The target is a protein from Alcaligenaceae annotated as containing a cyanophage baseplate Pam3 plug gp18 domain, and the sequence here may be just one domain of it.

Target: MIEITLKAGSANAHQRFTQRLGDNLLEFRVNYLAYQEVPLWVLDIYRDGAPVALGLGLNSGAVMTEGYNLPDDIGRLIFVGAEATLDNLGKDNHLVWLPA

Starting nanobody: QVQLQESGGGLVQAGESLRLSCAASGGTLSTYNVGWFRQAPGKEREFVASIIWDDGFTYAMDFVKGRFTISRDNSKNTLYLQMNSLKPEDTAVYYCAADRGRVITASSSNVDYWGQGTQVTVSS

A model of the two together, with the target as the first chain:
Amino acid sequence: MIEITLKAGSANAHQRFTQRLGDNLLEFRVNYLAYQEVPLWVLDIYRDGAPVALGLGLNSGAVMTEGYNLPDDIGRLIFVGAEATLDNLGKDNHLVWLPA
Amino acid sequence: QVQLQESGGGLVQAGESLRLSCAASGGTLSTYNVGWFRQAPGKEREFVASIIWDDGFTYAMDFVKGRFTISRDNSKNTLYLQMNSLKPEDTAVYYCAADRGRVITASSSNVDYWGQGTQVTVSS
């Protein structure tokens, strides 16, 4: 089990980083979409510059690895804790990877 | 559709332990996201703990961390809550919950199925 570090606040409203999950090296892009009626944090996942999963809402209880074109051996990527706000991301909630 | 029935509640003294059970029928709990909530008199129902059935990953609120342990038994189709070091503020009706779409967490959401609840009363 690995918790993936996320950064809160407007200074981090557009963050990207490389994350290894098992044998898979992925790029995570996390963006806060402030202009929508209900603002939210969104995760996009790339591998070797190609999109693997786009538009994953970081909603409490989400299982982001179902129904997407991820490697079968990736395991599960879940978001738990309080609903994400601009200022609480990664503080009151957790993006967690559970290996296969 | 699954039906949930809690048991194991009762009256205990502060510092004692209880184990709650949630037996399911009409469905297999391993295909759901499951967890425990509680509701004290005059308060809204609040999340306590959840478990990912296959992985055994657990998430619990800070107010019960280290005291309560959520677990499951696949052969009995049953979810458990072991409650140690009970305090009067743990007095509540405890509910089992199951949802098909989301991991059960602290945030307010529509949970698909609720049990009827079991009363836990902790006296000082």

The site spans strands carrying target Gly61, Arg76, Ile78, Val80, Val96 and Leu98, along with loop residues Met1, Ser60 and Gly81 to Glu83. The nanobody meets it with CDR2 and CDR3. Numbering is sequential along each chain and follows no antibody scheme.

All structures and binding outcomes here are computer predictions, not measurements. Each design makes one nanobody substitution in the baseline, meaning the best design so far, and is compared with it.

## Design 1: G101R

G101R, in CDR3, is predicted to bind worse. Gly101 has no steady contact with the target, and with arginine the model cannot place the nanobody reliably. Contacts don't explain this, though the loop may need glycine's flexibility or small size. The starting nanobody remains the baseline.

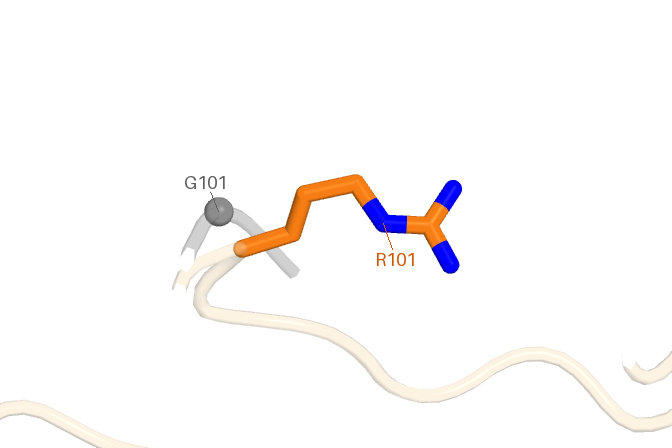
G101R laid onto the earlier pose, with the old side chain gray and the new one orange; target residues, blue in these close-ups, are too distant to appear here. Here and below, any dashes link polar atoms that lie close in one sampled model; the text goes by what most predictions agree on, which may be fewer bonds.

## Design 2: F57Y

With F57Y in CDR2, predicted affinity increases. Tyrosine covers the same hydrophobic patch as phenylalanine, made of target Met1, Ile78, Val96 and Leu98, while nanobody Ile52 gains contact with Leu98. No hydrogen bond appears for the added hydroxyl, so the benefit may come from subtly better packing. This becomes the baseline.

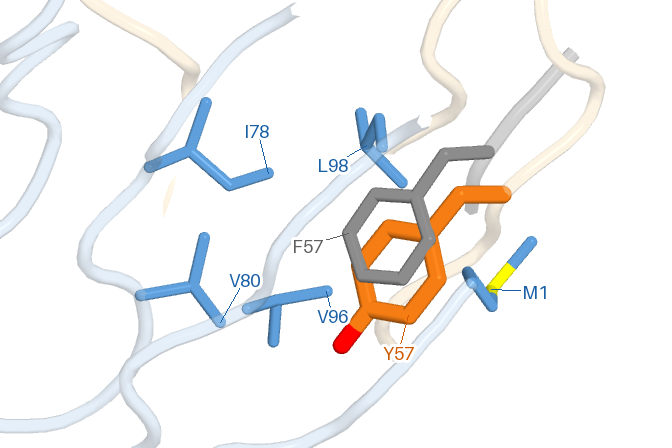
F57Y with target Met1, Ile78, Val80, Val96 and Leu98.

## Design 3: Y57L

Y57L makes the modelled interaction much weaker. Where Tyr57 lies across the hydrophobic patch, leucine yields no dependable pose. Hydrophobicity alone seems insufficient, and a broad, flat ring is probably needed to span these residues. Tyr57 stays.

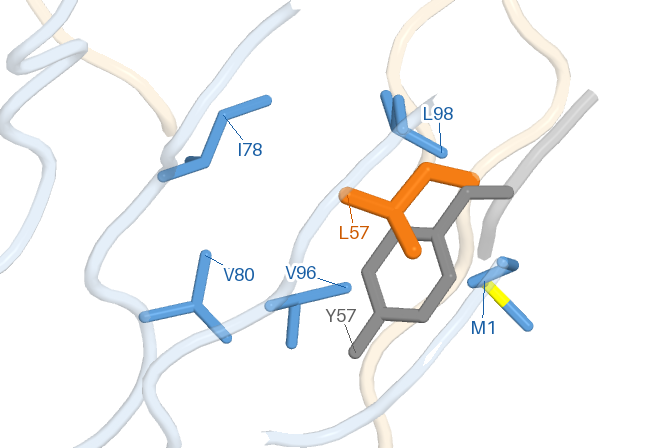
Y57L with target Met1, Ile78, Val80, Val96 and Leu98.

## Design 4: D55M

D55M, in CDR2, leaves predicted affinity about the same. Asp55 forms a salt bridge with target Arg76 in the starting nanobody, but in the current baseline it only rests against Leu98. Methionine touches both, while nanobody Ile52 loses its Leu98 contact, so the changes may cancel. The baseline stands.

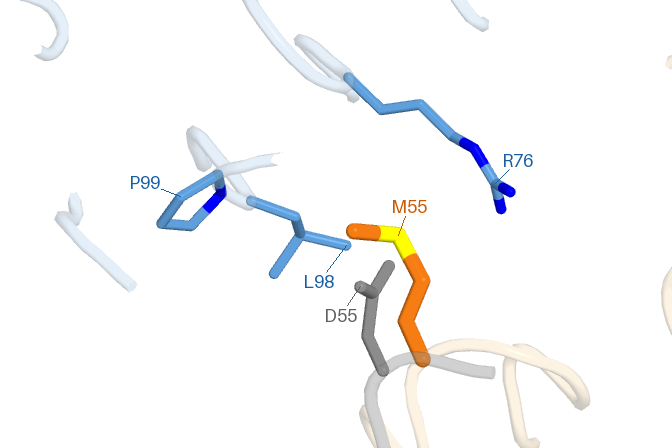
D55M with target Arg76, Leu98 and Pro99.

## Design 5: T105L

T105L, in CDR3, is computed to be strongly unfavorable. Thr105 hydrogen bonds to target Ser60 and sits against Val80, suiting a spot that is part polar and part hydrophobic. Leucine leaves the binding mode uncertain, plausibly because it is bulkier and lacks the hydroxyl. It is not kept.

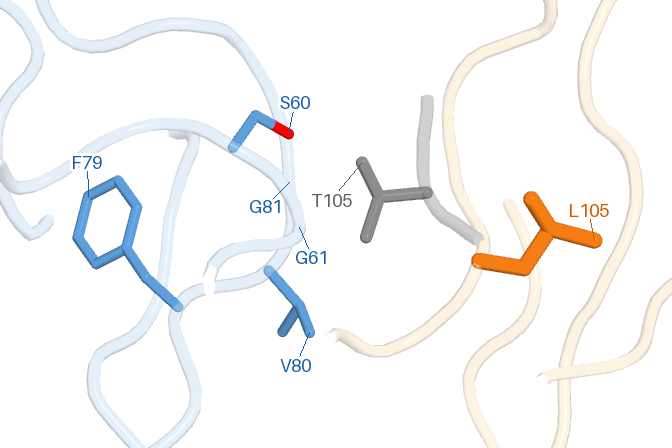
T105L laid onto the earlier pose, near target Ser60, Gly61 and Val80.

## Design 6: D54E

D54E, in CDR2, makes no real difference to predicted binding. Asp54 only grazes target Arg76, whereas the longer glutamate forms a salt bridge with it. Meanwhile, nanobody Thr105 loses contact with target Val80. That loss, or the cost of desolvating the charges, may offset the new pairing. Asp54 is retained.

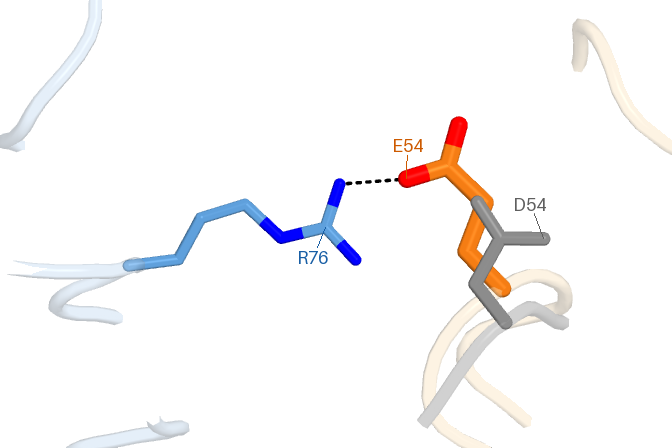
D54E with target Arg76.

## Design 7: D55S

D55S is predicted to stabilize the complex. Serine touches target Leu98, as aspartate does. Elsewhere, nanobody Tyr57 gains contact with target Val80, and nanobody Val103 loses contact with Ile78. Since methionine also removes the charge without a predicted gain, serine's small size or hydroxyl may be what helps CDR2 settle. This is the new baseline.

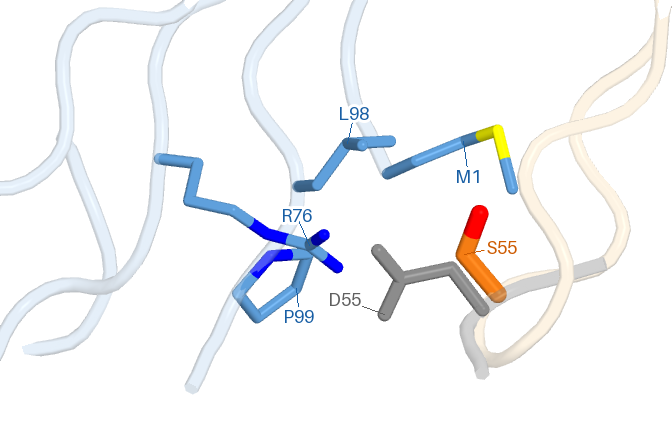
D55S with target Met1, Arg76, Leu98 and Pro99.

## Design 8: Y59V

Predicted affinity decreases sharply with Y59V, in CDR2. Tyr59 lies against target Val80, Gly81 and His94, and with valine no convincing pose emerges. A ring can lie close to the backbone at a glycine, and valine is probably too short to cover this surface. Tyr59 stays.

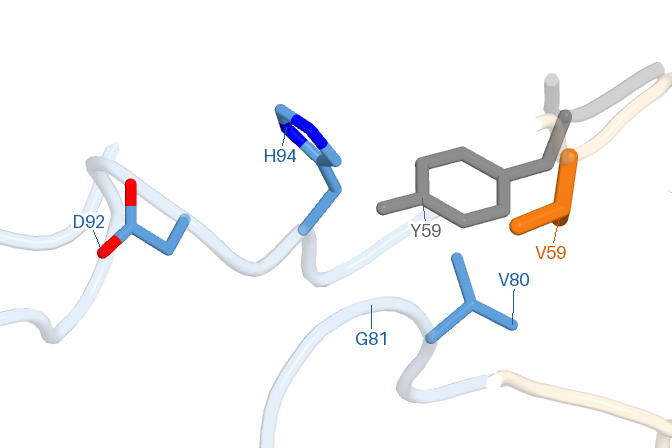
Y59V with target Val80, Gly81, Asp92 and His94.

## Design 9: A106Q

A106Q, in CDR3, is predicted to bind much better. Ala106 makes no consistent contact, but glutamine reaches target Gly81 and Ala82. Next door, nanobody Ser107 trades its hydrogen bond to target Ser60 for one to the Glu83 backbone. The longer, neutral side chain appears to fill unused space against this loop. It is carried into the baseline.

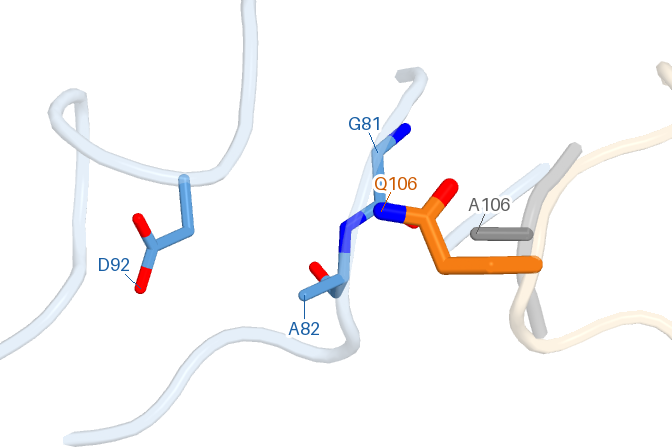
A106Q with target Gly81, Ala82 and Asp92.

## Design 10: I52V

The modelled interaction is essentially unchanged by I52V, in CDR2. Ile52 touches target Ile78 and Leu98, while the shorter valine keeps only Leu98. The lost contact seems dispensable, perhaps because nanobody Tyr57 also covers Ile78. The baseline keeps isoleucine.

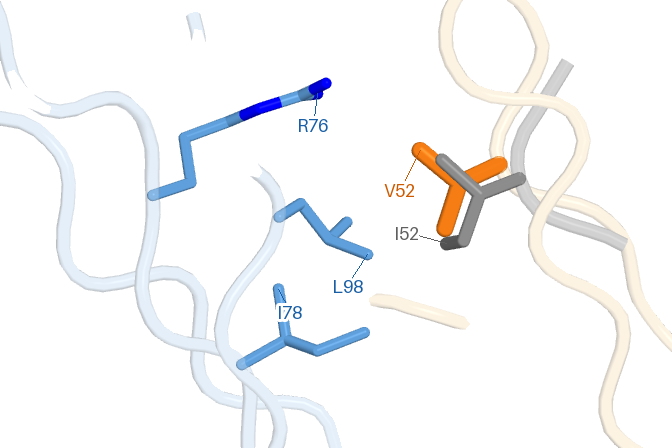
I52V with target Arg76, Ile78 and Leu98.

## Design 11: I52E

I52E is predicted to destabilize the complex severely. The nanobody adopts a different pose, in which Glu52 forms a salt bridge with target Arg20 instead of contacting Ile78 and Leu98. A charge is probably poorly tolerated against those hydrophobic residues, and the new salt bridge belongs to an arrangement predicted to be much weaker. The substitution is dropped.

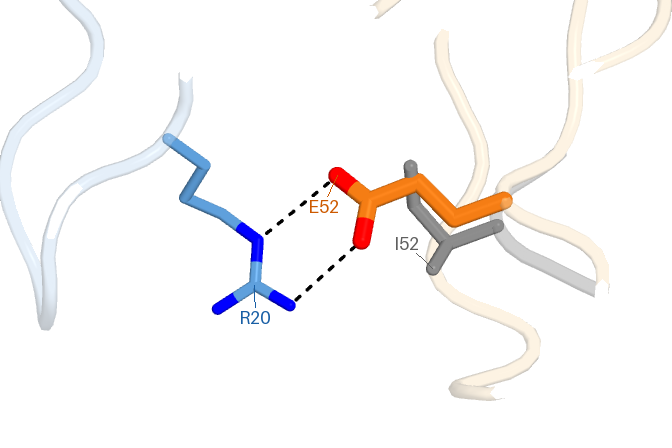
I52E with target Arg20, with the earlier nanobody laid onto the new pose.

## Design 12: I52Y

With I52Y, predicted affinity decreases steeply. Tyrosine keeps the contact with target Leu98, gives up Ile78, and both leans on and hydrogen bonds to Arg76. However, nanobody Asp54 loses the salt bridge to Arg76 that it has in this baseline, and Tyr57 comes off target Val80. The ring likely crowds its neighbors. Ile52 stays.

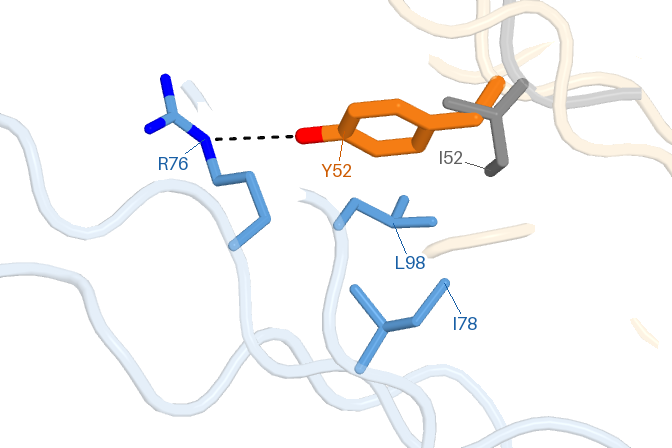
I52Y with target Arg76, Ile78 and Leu98.

## Design 13: S107T

S107T, in CDR3, is computed to be roughly neutral. Ser107 touches target Glu83 and hydrogen bonds to its backbone. Threonine bonds to Ser60 instead, while contacting Ser60, Ala82 and Glu83. Either small hydroxyl side chain seems able to find a partner here. The baseline is unchanged.

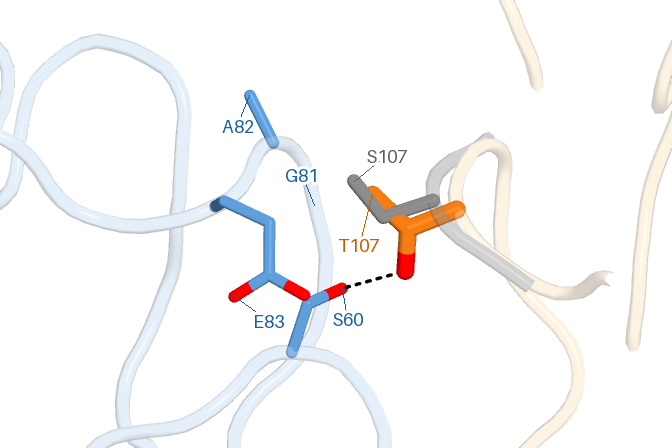
S107T with target Ser60, Gly81, Ala82 and Glu83.

## Design 14: T105F

T105F is predicted to bind far worse. Threonine's contacts with target Ser60 and Val80 give way to a complex the model cannot settle. As with leucine, the side chain is larger and has no hydroxyl, so crowding and the missing hydrogen bond cannot be told apart as causes. Thr105 is retained.

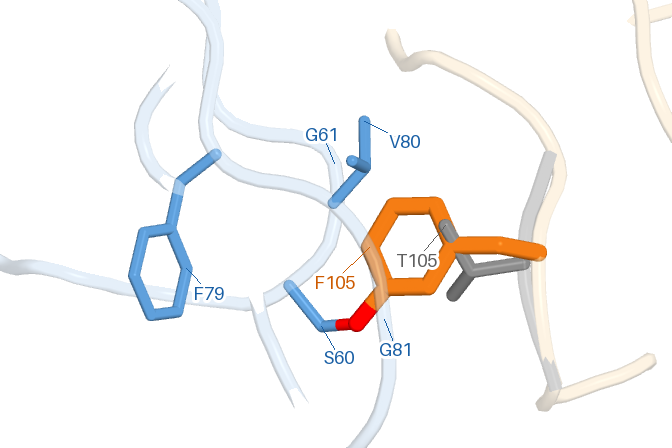
T105F laid onto the earlier pose, near target Ser60, Gly61 and Val80.

## Design 15: Q106D

The modelled interaction gets much weaker with Q106D. Glutamine rests on target Gly81 and Ala82, whereas aspartate only brushes them, Ser60 and Glu83. Nanobody Ser55 also loses target Leu98, and both Tyr57 and Val103 lose target Val80. Shorter reach and repulsion from the target's nearby Glu83 and Asp92 are plausible causes. Gln106 stays.

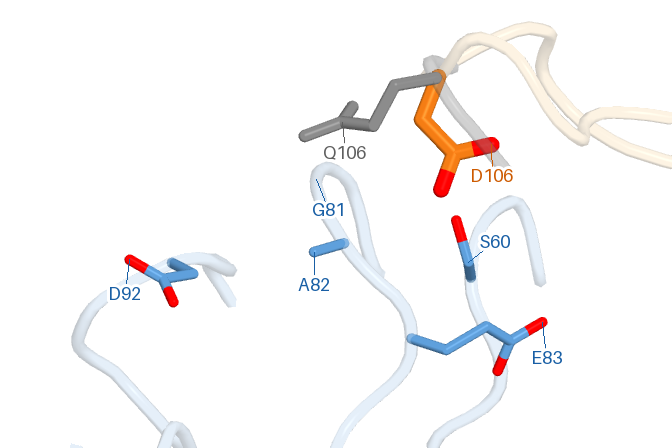
Q106D with target Ser60, Gly81, Ala82, Glu83 and Asp92.

## Design 16: Y57N

Y57N is computed to be highly unfavorable. Tyr57 spans target Met1, Ile78, Val80, Val96 and Leu98, and with the small, polar asparagine no reliable pose is found. Together with the leucine result, this suggests that the patch needs an aromatic ring. The baseline holds.

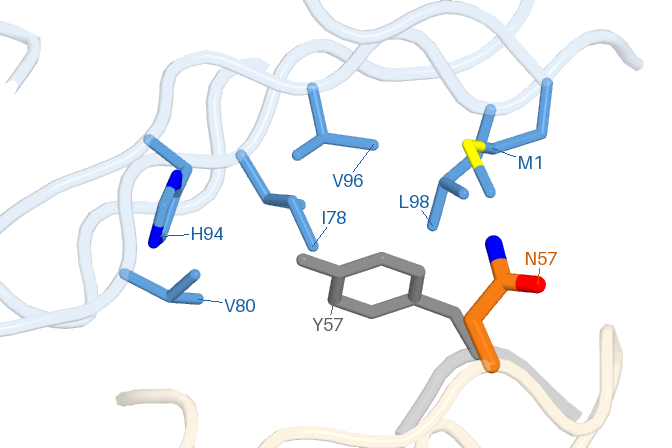
Y57N laid onto the earlier pose, near target Met1, Ile78, Val80, Val96 and Leu98.

## What the predictions favor

The best design overall is design 9, which carries F57Y, D55S and A106Q. It has a confidently modelled interface and is predicted to bind much better than the starting nanobody.

Final nanobody: QVQLQESGGGLVQAGESLRLSCAASGGTLSTYNVGWFRQAPGKEREFVASIIWDSGYTYAMDFVKGRFTISRDNSKNTLYLQMNSLKPEDTAVYYCAADRGRVITQSSSNVDYWGQGTQVTVSS

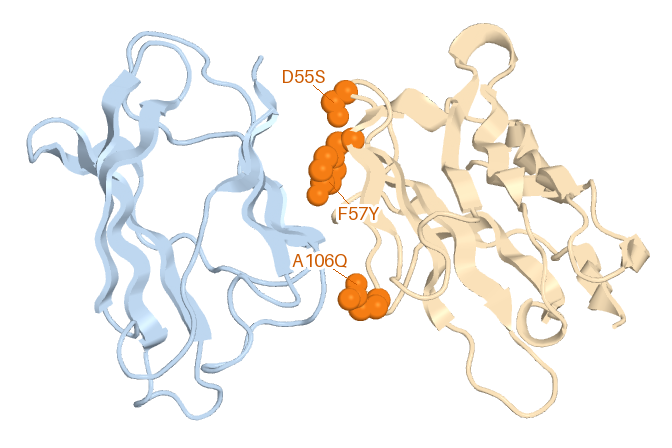
The whole final complex, with the target pale blue, the nanobody pale orange and the side chains that differ from the start as orange spheres.

In CDR2, the predictions favor aromatic rings over the target's largely hydrophobic strands: tyrosine at 57, ahead of phenylalanine, and tyrosine at 59. Position 52 suits a compact aliphatic residue, isoleucine or valine. Serine is preferred at 55 beside target Leu98, and either aspartate or glutamate serves at 54 near target Arg76.

In CDR3, the predictions favor threonine at 105 against target Ser60 and Val80, a long, neutral glutamine at 106 against Gly81 and Ala82, and serine or threonine at 107. Nanobody Val103 forms a backbone hydrogen bond with target Gly61, though no substitution tests it.

The changes to avoid, on these predictions, are removing either CDR2 ring, putting a negative charge at 52 or 106, adding bulk at 52 or 105, and replacing Gly101 with arginine. A new salt bridge or hydrogen bond is not enough to raise predicted affinity here, especially when it costs the packing around it.